# Minibinder variants against the hydrogenase expression/formation protein HoxL

Target, HoxL from Cupriavidus necator: MCIGIPMQVMAIEPGYAVCAGRGERRRVSSALVGDCQQGDWLLVFLDSARERIDALRAHEIDATLDMLQAALLGLDASEAQPRFELPSAMAREDLAVLSNSRDSSSY

Starting binder, 87 residues: HKELELYVYREDGFLIIKIIVEDMETGEENILILMLANDGSVFKAEEIKDGKTTSYSINVSGKSESEIRDIKQSVIQVWLREALLSQ

Co-folded model of the target and the binder:
């Protein structure tokens, strides 16, 4: 699993940070990021903080994880359905009109 | 079985979303790269499969942040279905 999770520092311990994010609380190693403080955002892989990130990037990662999770759930919901009956998505032809132009007319 | 990677970062005035699906049995990779200008003026996508790249632009003129979010999710969902079901 190569997906980092944005988590916010709640408390500091020697060599560790108690962090919260995505409905979880974890005690993560802070060895790779060094000094951190309450309110900092960290990119966490398993139980290790790999990078200190700003709040904007943390929000962007979190929103993208939500989109990815919703996409995975939508695939499960539509597994037995025709490919034109997506759960909450636009019809395939509506998606093509709104989401892309493969003929380069828009770029 | 397939594995998924996600990278989200800013570069050169763009928000970059890169999603990789790798088939661990075949080594085949499917990659989606979304590029969204920080000023909201440009939304581009690249799809890479077997070394072949398909690029396209998505019209975001006049769309709200909520509508753009919904478009992002729809693009990801359509692409992910193909990437996970291709064999």

The site centred on a target helix and the target's N-terminus. On binder strand 1, Leu4, Leu6 and Val8 together covered target Ile3, Ile61, Thr64, Leu65 and Leu68, and binder Arg10 formed a salt bridge with target Glu60. The binder's helix lay against target Met67, Ala71, Leu72 and Leu75.

All structures and binding outcomes were computed, not measured. Each variant was compared with its parent sequence, the best design up to that point. Mutations were always in the binder, and target residues are labelled as such.

## Ile19 to Leu, Thr54 to Phe, Ser57 to Thr and Lys72 to Met

Ile19 on strand 2 grazed target Leu68, and Lys72 on the helix rested on target Met67. On strand 5, Ser57 brushed target Ser101 and Thr54 had no stable partner. The four mutations left predicted binding about where it was, and the parent sequence stayed.

In a shifted pose, Leu19 sat more fully on target Leu68 and Met72 retained target Met67, but Ile76 lost it. Neither Phe54 nor Thr57 engaged the target. Gains and losses may have cancelled.

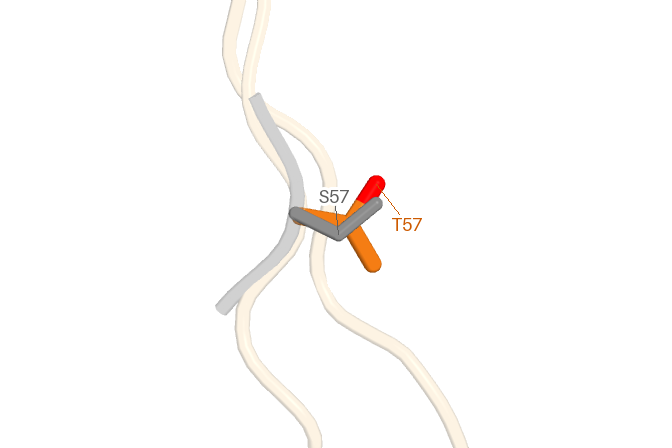
Ser57 to Thr, with the old binder overlaid on the new pose and no target residue near enough to draw; close-ups show old side chains gray, new ones orange and target residues blue. Only one of the repeated predictions is pictured each time, with dashes for its possible hydrogen bonds; only those that persist from model to model count as bonds in the text.

## Ala45 to Val and Thr54 to Tyr

Neither Ala45 on strand 4 nor Thr54 on strand 5 made lasting contact with the target. With valine and tyrosine in place, the binder was predicted to outbind the parent sequence, and replaced it.

The pose moved, Tyr54 lay against target Ser88 and Ala91, and Glu47 gained a hydrogen bond to target Ser88. Val45 had no consistent partner. The aromatic ring plausibly extended the interface, although neither mutation was tested alone.

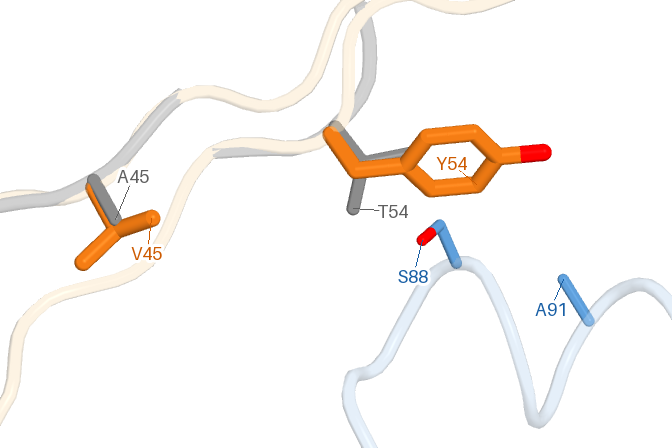
Thr54 to Tyr and Ala45 to Val, with target Ser88 and Ala91.

## Lys49 to Glu

Lys49 on strand 4 sat near another positive charge, target Arg92. Carrying glutamate there, the binder was expected to attach less firmly, and the mutation was dropped.

Reversing the charge might have created a salt bridge, but Glu49 found no stable partner. The binder shifted and Glu47 lost target Leu86 and Ser88, which may have outweighed any relief from repulsion.

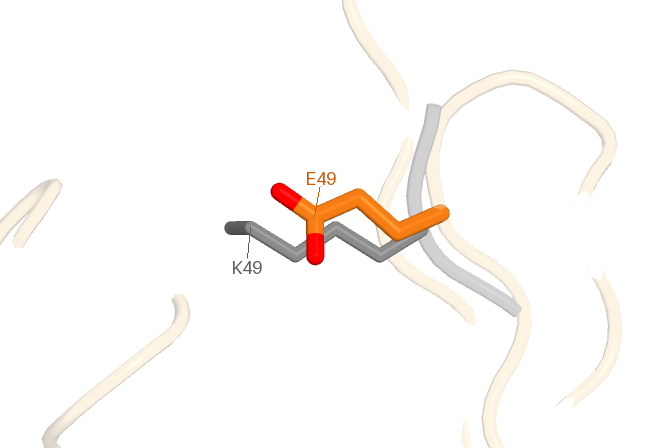
Lys49 to Glu, with no target residue near enough to draw.

## Leu4 to Trp and Ile17 to Leu

Leu4 nestled among target Met1, Ile3 and Leu68, while Ile17 on strand 2 touched target Thr64. Predicted affinity after these mutations stood far below that of the parent sequence, which was retained.

Trp4 kept target Ile3 and a backbone hydrogen bond to target Cys2, but traded target Met1 and Leu68 for Leu72. Leu17 still met target Thr64, while Gln73 lost target Met67. The indole may have been too bulky for the niche, though Leu17 could share the blame.

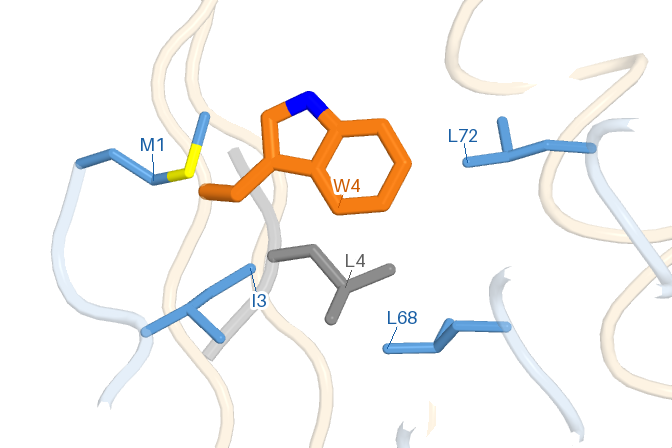
Leu4 to Trp, with target Met1, Ile3, Leu68 and Leu72.

## Ile19 to Trp and Glu47 to His

Ile19 only skimmed target Leu68. Glu47 on strand 4 leaned on target Leu86 and hydrogen-bonded to target Ser88. The pair of mutations reduced modelled binding and was not kept.

Trp19 reached target Thr64 and Leu68, and His47 preserved the hydrogen bond. However, Leu6 lost target Leu65 and Arg10 lost its salt bridge, suggesting that added bulk disturbed strand 1.

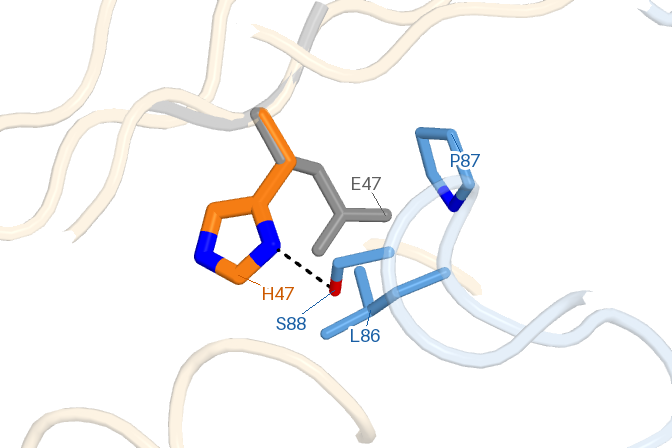
Glu47 to His, with target Leu86, Pro87 and Ser88.

## Val8 to Trp, Glu47 to Leu, Lys49 to Asp and Leu85 to Trp

Val8 fitted against target Glu60, Ile61 and Thr64. Glu47 held target Leu86 and Ser88, Lys49 neighboured target Arg92, and Leu85 on the helix grazed target Leu75. With all four mutations, the binder was predicted to underperform the parent sequence by a wide margin, and none was kept.

The model could not place this variant reliably, so its contacts offered no explanation. Crowding by tryptophan at position 8 was one possibility.

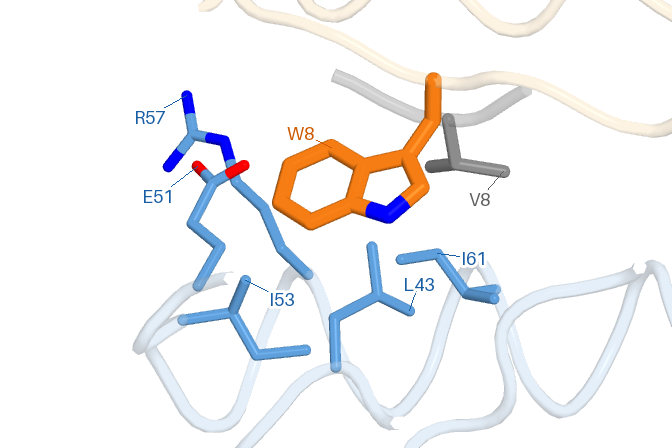
Val8 to Trp, with target Leu43, Glu51, Ile53, Arg57 and Ile61.

## Val8 to Ile and Tyr54 to Trp

Both mutations enlarged interface residues: Val8 against target Glu60, Ile61 and Thr64, and Tyr54 against target Ser88 and Ala91. Carrying them, the binder was expected to attach much less firmly, so the parent sequence stayed.

Ile8 kept valine's partners, while Trp54 touched target Pro87, Ser88 and Leu95. On strand 2, Leu15 and Ile17 lost target Glu60 and Thr64. Even one extra carbon might have propped the sheet away, but its effect could not be separated from that of Trp54.

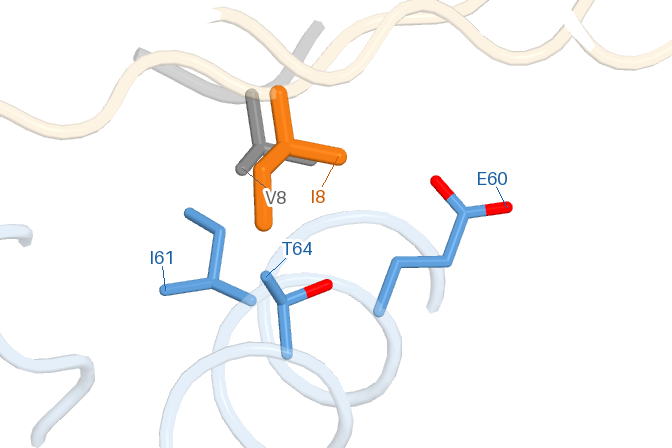
Val8 to Ile, with target Glu60, Ile61 and Thr64.

## Ser55 to Glu

Ser55 on strand 5 had no regular target partner. Computed affinity after its mutation to glutamate stood slightly above that of the parent sequence, and the variant took its place.

Glu55 merely brushed target Pro87, so the contacts did not explain the small gain.

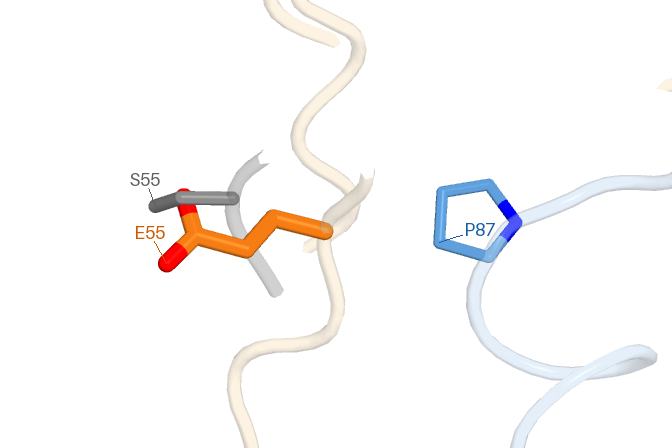
Ser55 to Glu, with target Pro87.

## Tyr7 to Asp, Tyr56 to Ser, Ser74 to Glu and Ile76 to Met

Tyr7 on strand 1 lacked a stable contact. Tyr56 on strand 5 covered target Pro87 and Met90 and hydrogen-bonded to the backbone of target Glu85. On the helix, Ser74 touched target Phe84 and Ile76 touched target Met67. Together, the mutations boosted predicted binding and were carried forward.

Asp7 formed a salt bridge with target Arg57, and Glu74 formed another with target Arg83, also hydrogen-bonding to its backbone. Ser56 retained target Pro87 and Met76 retained target Met67. Pairing acids with arginines was a likely source of the gain, though no mutation was isolated.

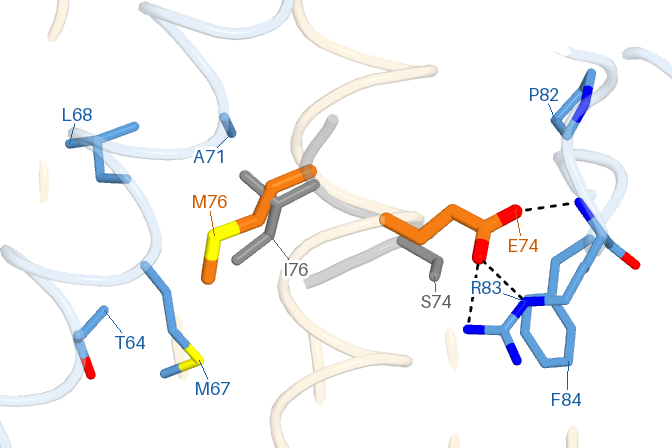
Ser74 to Glu and Ile76 to Met, with target residues including Met67, Pro82, Arg83 and Phe84.

## Glu47 to Met

Glu47 lay on target Leu86 and Pro87 and hydrogen-bonded to the side chain and backbone of target Ser88. With methionine in place, the modelled binder roughly matched the parent sequence, which was retained.

Met47 rested on target Pro87 and Ser88 without those bonds. Nonpolar packing, or new contacts with the target's C-terminal tail, may have compensated.

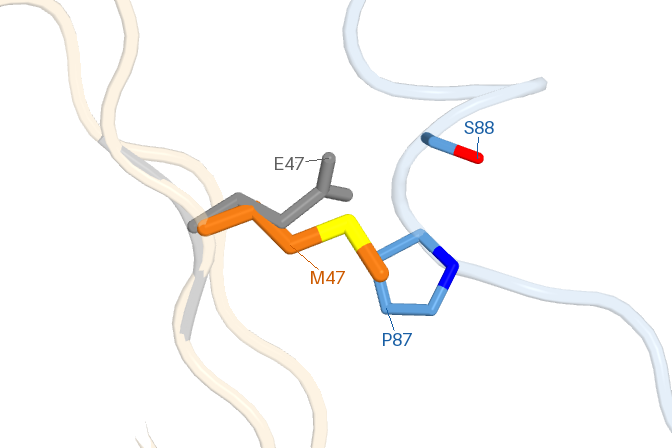
Glu47 to Met, with target Pro87 and Ser88.

## Met76 to Lys

Met76 on the helix made a hydrophobic contact with target Met67. Carrying lysine instead, the binder was predicted to attach far less firmly, and methionine stayed.

Lys76 still touched target Met67, and added a salt bridge to target Glu60 and a hydrogen bond to target Thr64. Yet the pose changed, Leu6 lost target Leu65, and Val8 lost its backbone hydrogen bond to target Arg57. Burying a charge where isoleucine and methionine had both fitted probably cost more than the new bonds returned.

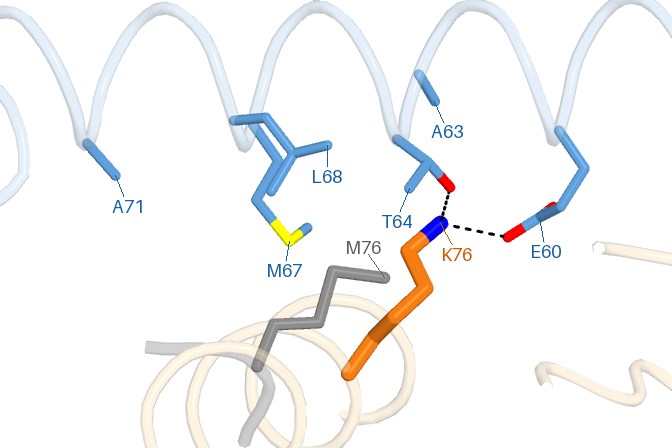
Met76 to Lys, with target residues including Glu60, Thr64 and Met67.

## Glu3 to Phe and Arg10 to Lys

At opposite ends of strand 1, Glu3 hydrogen-bonded to the backbone of target Met1 and Arg10 paired with target Glu60. Predicted affinity after these mutations fell below that of the parent sequence, and both were dropped.

Phe3 lay against target Cys2, while Lys10 only grazed target Leu56. Lysine kept the charge but not the salt bridge, so arginine's reach may have mattered, although Phe3 could also have contributed.

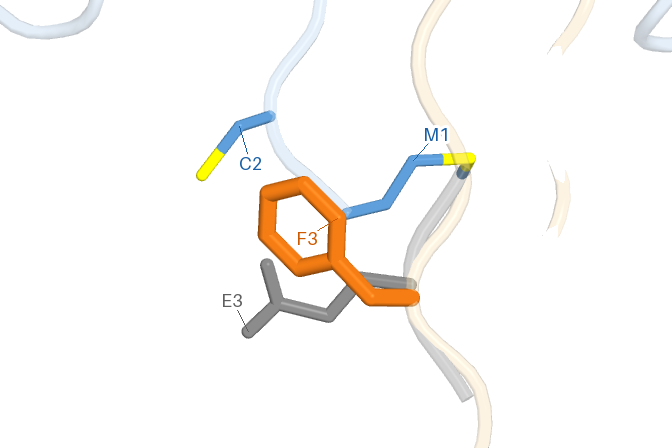
Glu3 to Phe, with target Met1 and Cys2.

## Arg10 to Met and Glu47 to Trp

Arg10 bridged to target Glu60, and Glu47 engaged target Leu86, Pro87 and Ser88. Replacing both with hydrophobic residues sharply reduced computed binding, so the parent sequence stayed.

In an altered pose, Met10 had no lasting partner, Trp47 sat on target Phe84 and Glu85, and Asp7 lost target Arg57. Losing the salt bridges of strand 1, accommodating the large ring, or both could explain the drop.

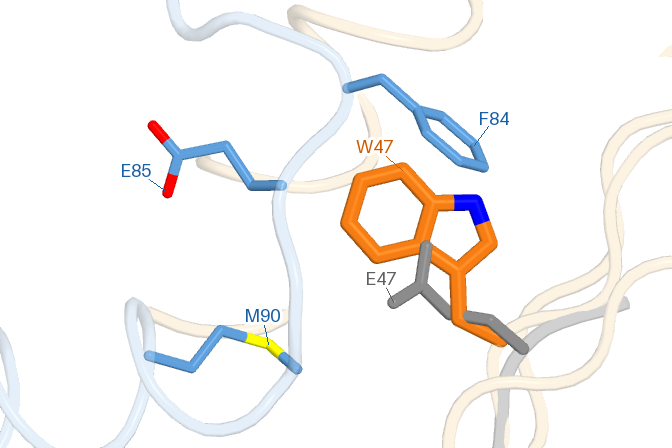
Glu47 to Trp, with target Phe84, Glu85 and Met90.

## Glu5 to Ser and Val75 to Leu

Glu5 on strand 1 made no consistent contact, and Val75 on the helix just reached target Phe84 and Leu86. With serine and leucine in place, the binder was predicted to outbind the parent sequence slightly, and both were kept.

Leu75 settled against target Phe84, while Ser5 skimmed target Cys2 and Ile3. The longer leucine may have closed a small gap, though the two effects were not separated.

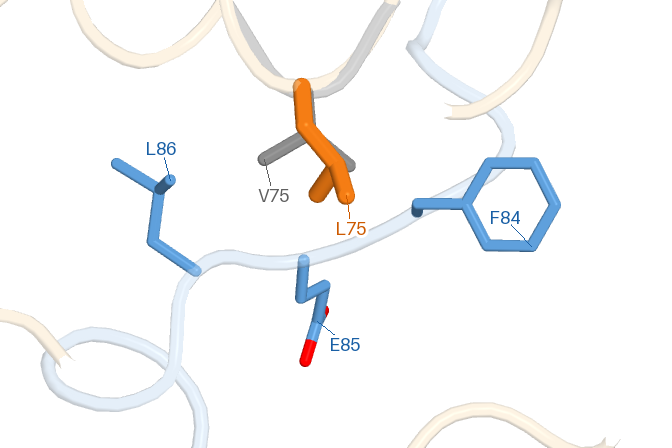
Val75 to Leu, with target Phe84, Glu85 and Leu86.

## Ser56 to Ala

Ser56 touched target Pro87 and Met90. Carrying alanine, the binder was expected to attach about as firmly as before, and the parent sequence stayed.

Ala56 kept only target Pro87, and neighbouring backbone gained hydrogen bonds to target Arg102, Asp103 and Ser105. The serine hydroxyl seemed dispensable.

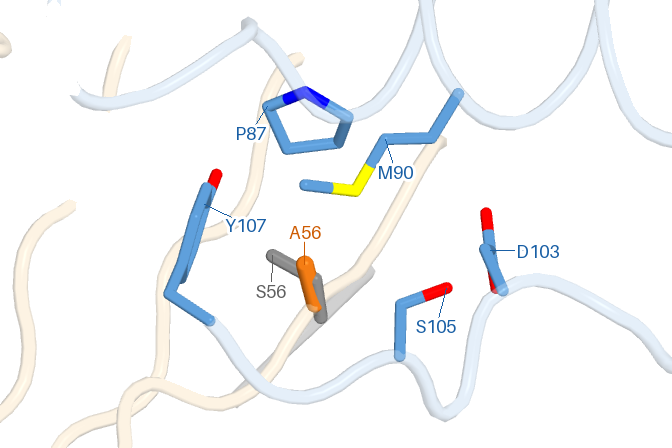
Ser56 to Ala, with target Pro87, Met90, Asp103, Ser105 and Tyr107.

## The resulting design and what the predictions favored

The best design overall: HKELSLDVYREDGFLIIKIIVEDMETGEENILILMLANDGSVFKVEEIKDGKTYESSINVSGKSESEIRDIKQELMQVWLREALLSQ

It carried Glu5 to Ser, Tyr7 to Asp, Ala45 to Val, Thr54 to Tyr, Ser55 to Glu, Tyr56 to Ser, Ser74 to Glu, Val75 to Leu and Ile76 to Met. Its predicted binding was far better than that of the starting binder, and its interface was modelled with confidence.

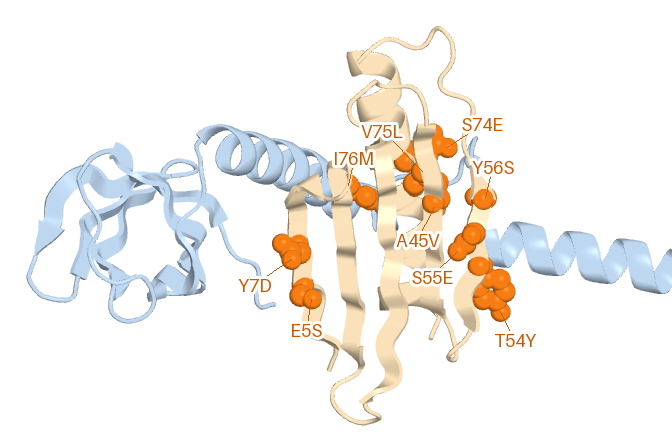
The final complex, with the target pale blue, the binder pale orange and side chains that differ from the start as orange spheres.

The predictions favored a hydrophobic core of moderately sized side chains: Leu4, Leu6 and Val8 against the target's N-terminus and helix, Met76 on target Met67 and Leu68, and Leu80 on target Leu72 and Leu75. Binder Leu75 on target Phe84 and binder Tyr54 on target Pro87, Ser88 and Ala91 widened that surface. Around it, the favored designs matched charges, with Asp7 and Glu74 facing target Arg57 and Arg83, and Arg10 facing target Glu60. Position 47 accepted glutamate or methionine, and position 56 serine or alanine.

The clearest mutations to avoid, each tested alone, were Met76 to Lys and Lys49 to Glu. Variants with larger residues at position 4 or 8, tryptophan at 19, 47 or 54, or a replacement for Arg10 were also predicted to bind worse, although each carried other mutations too.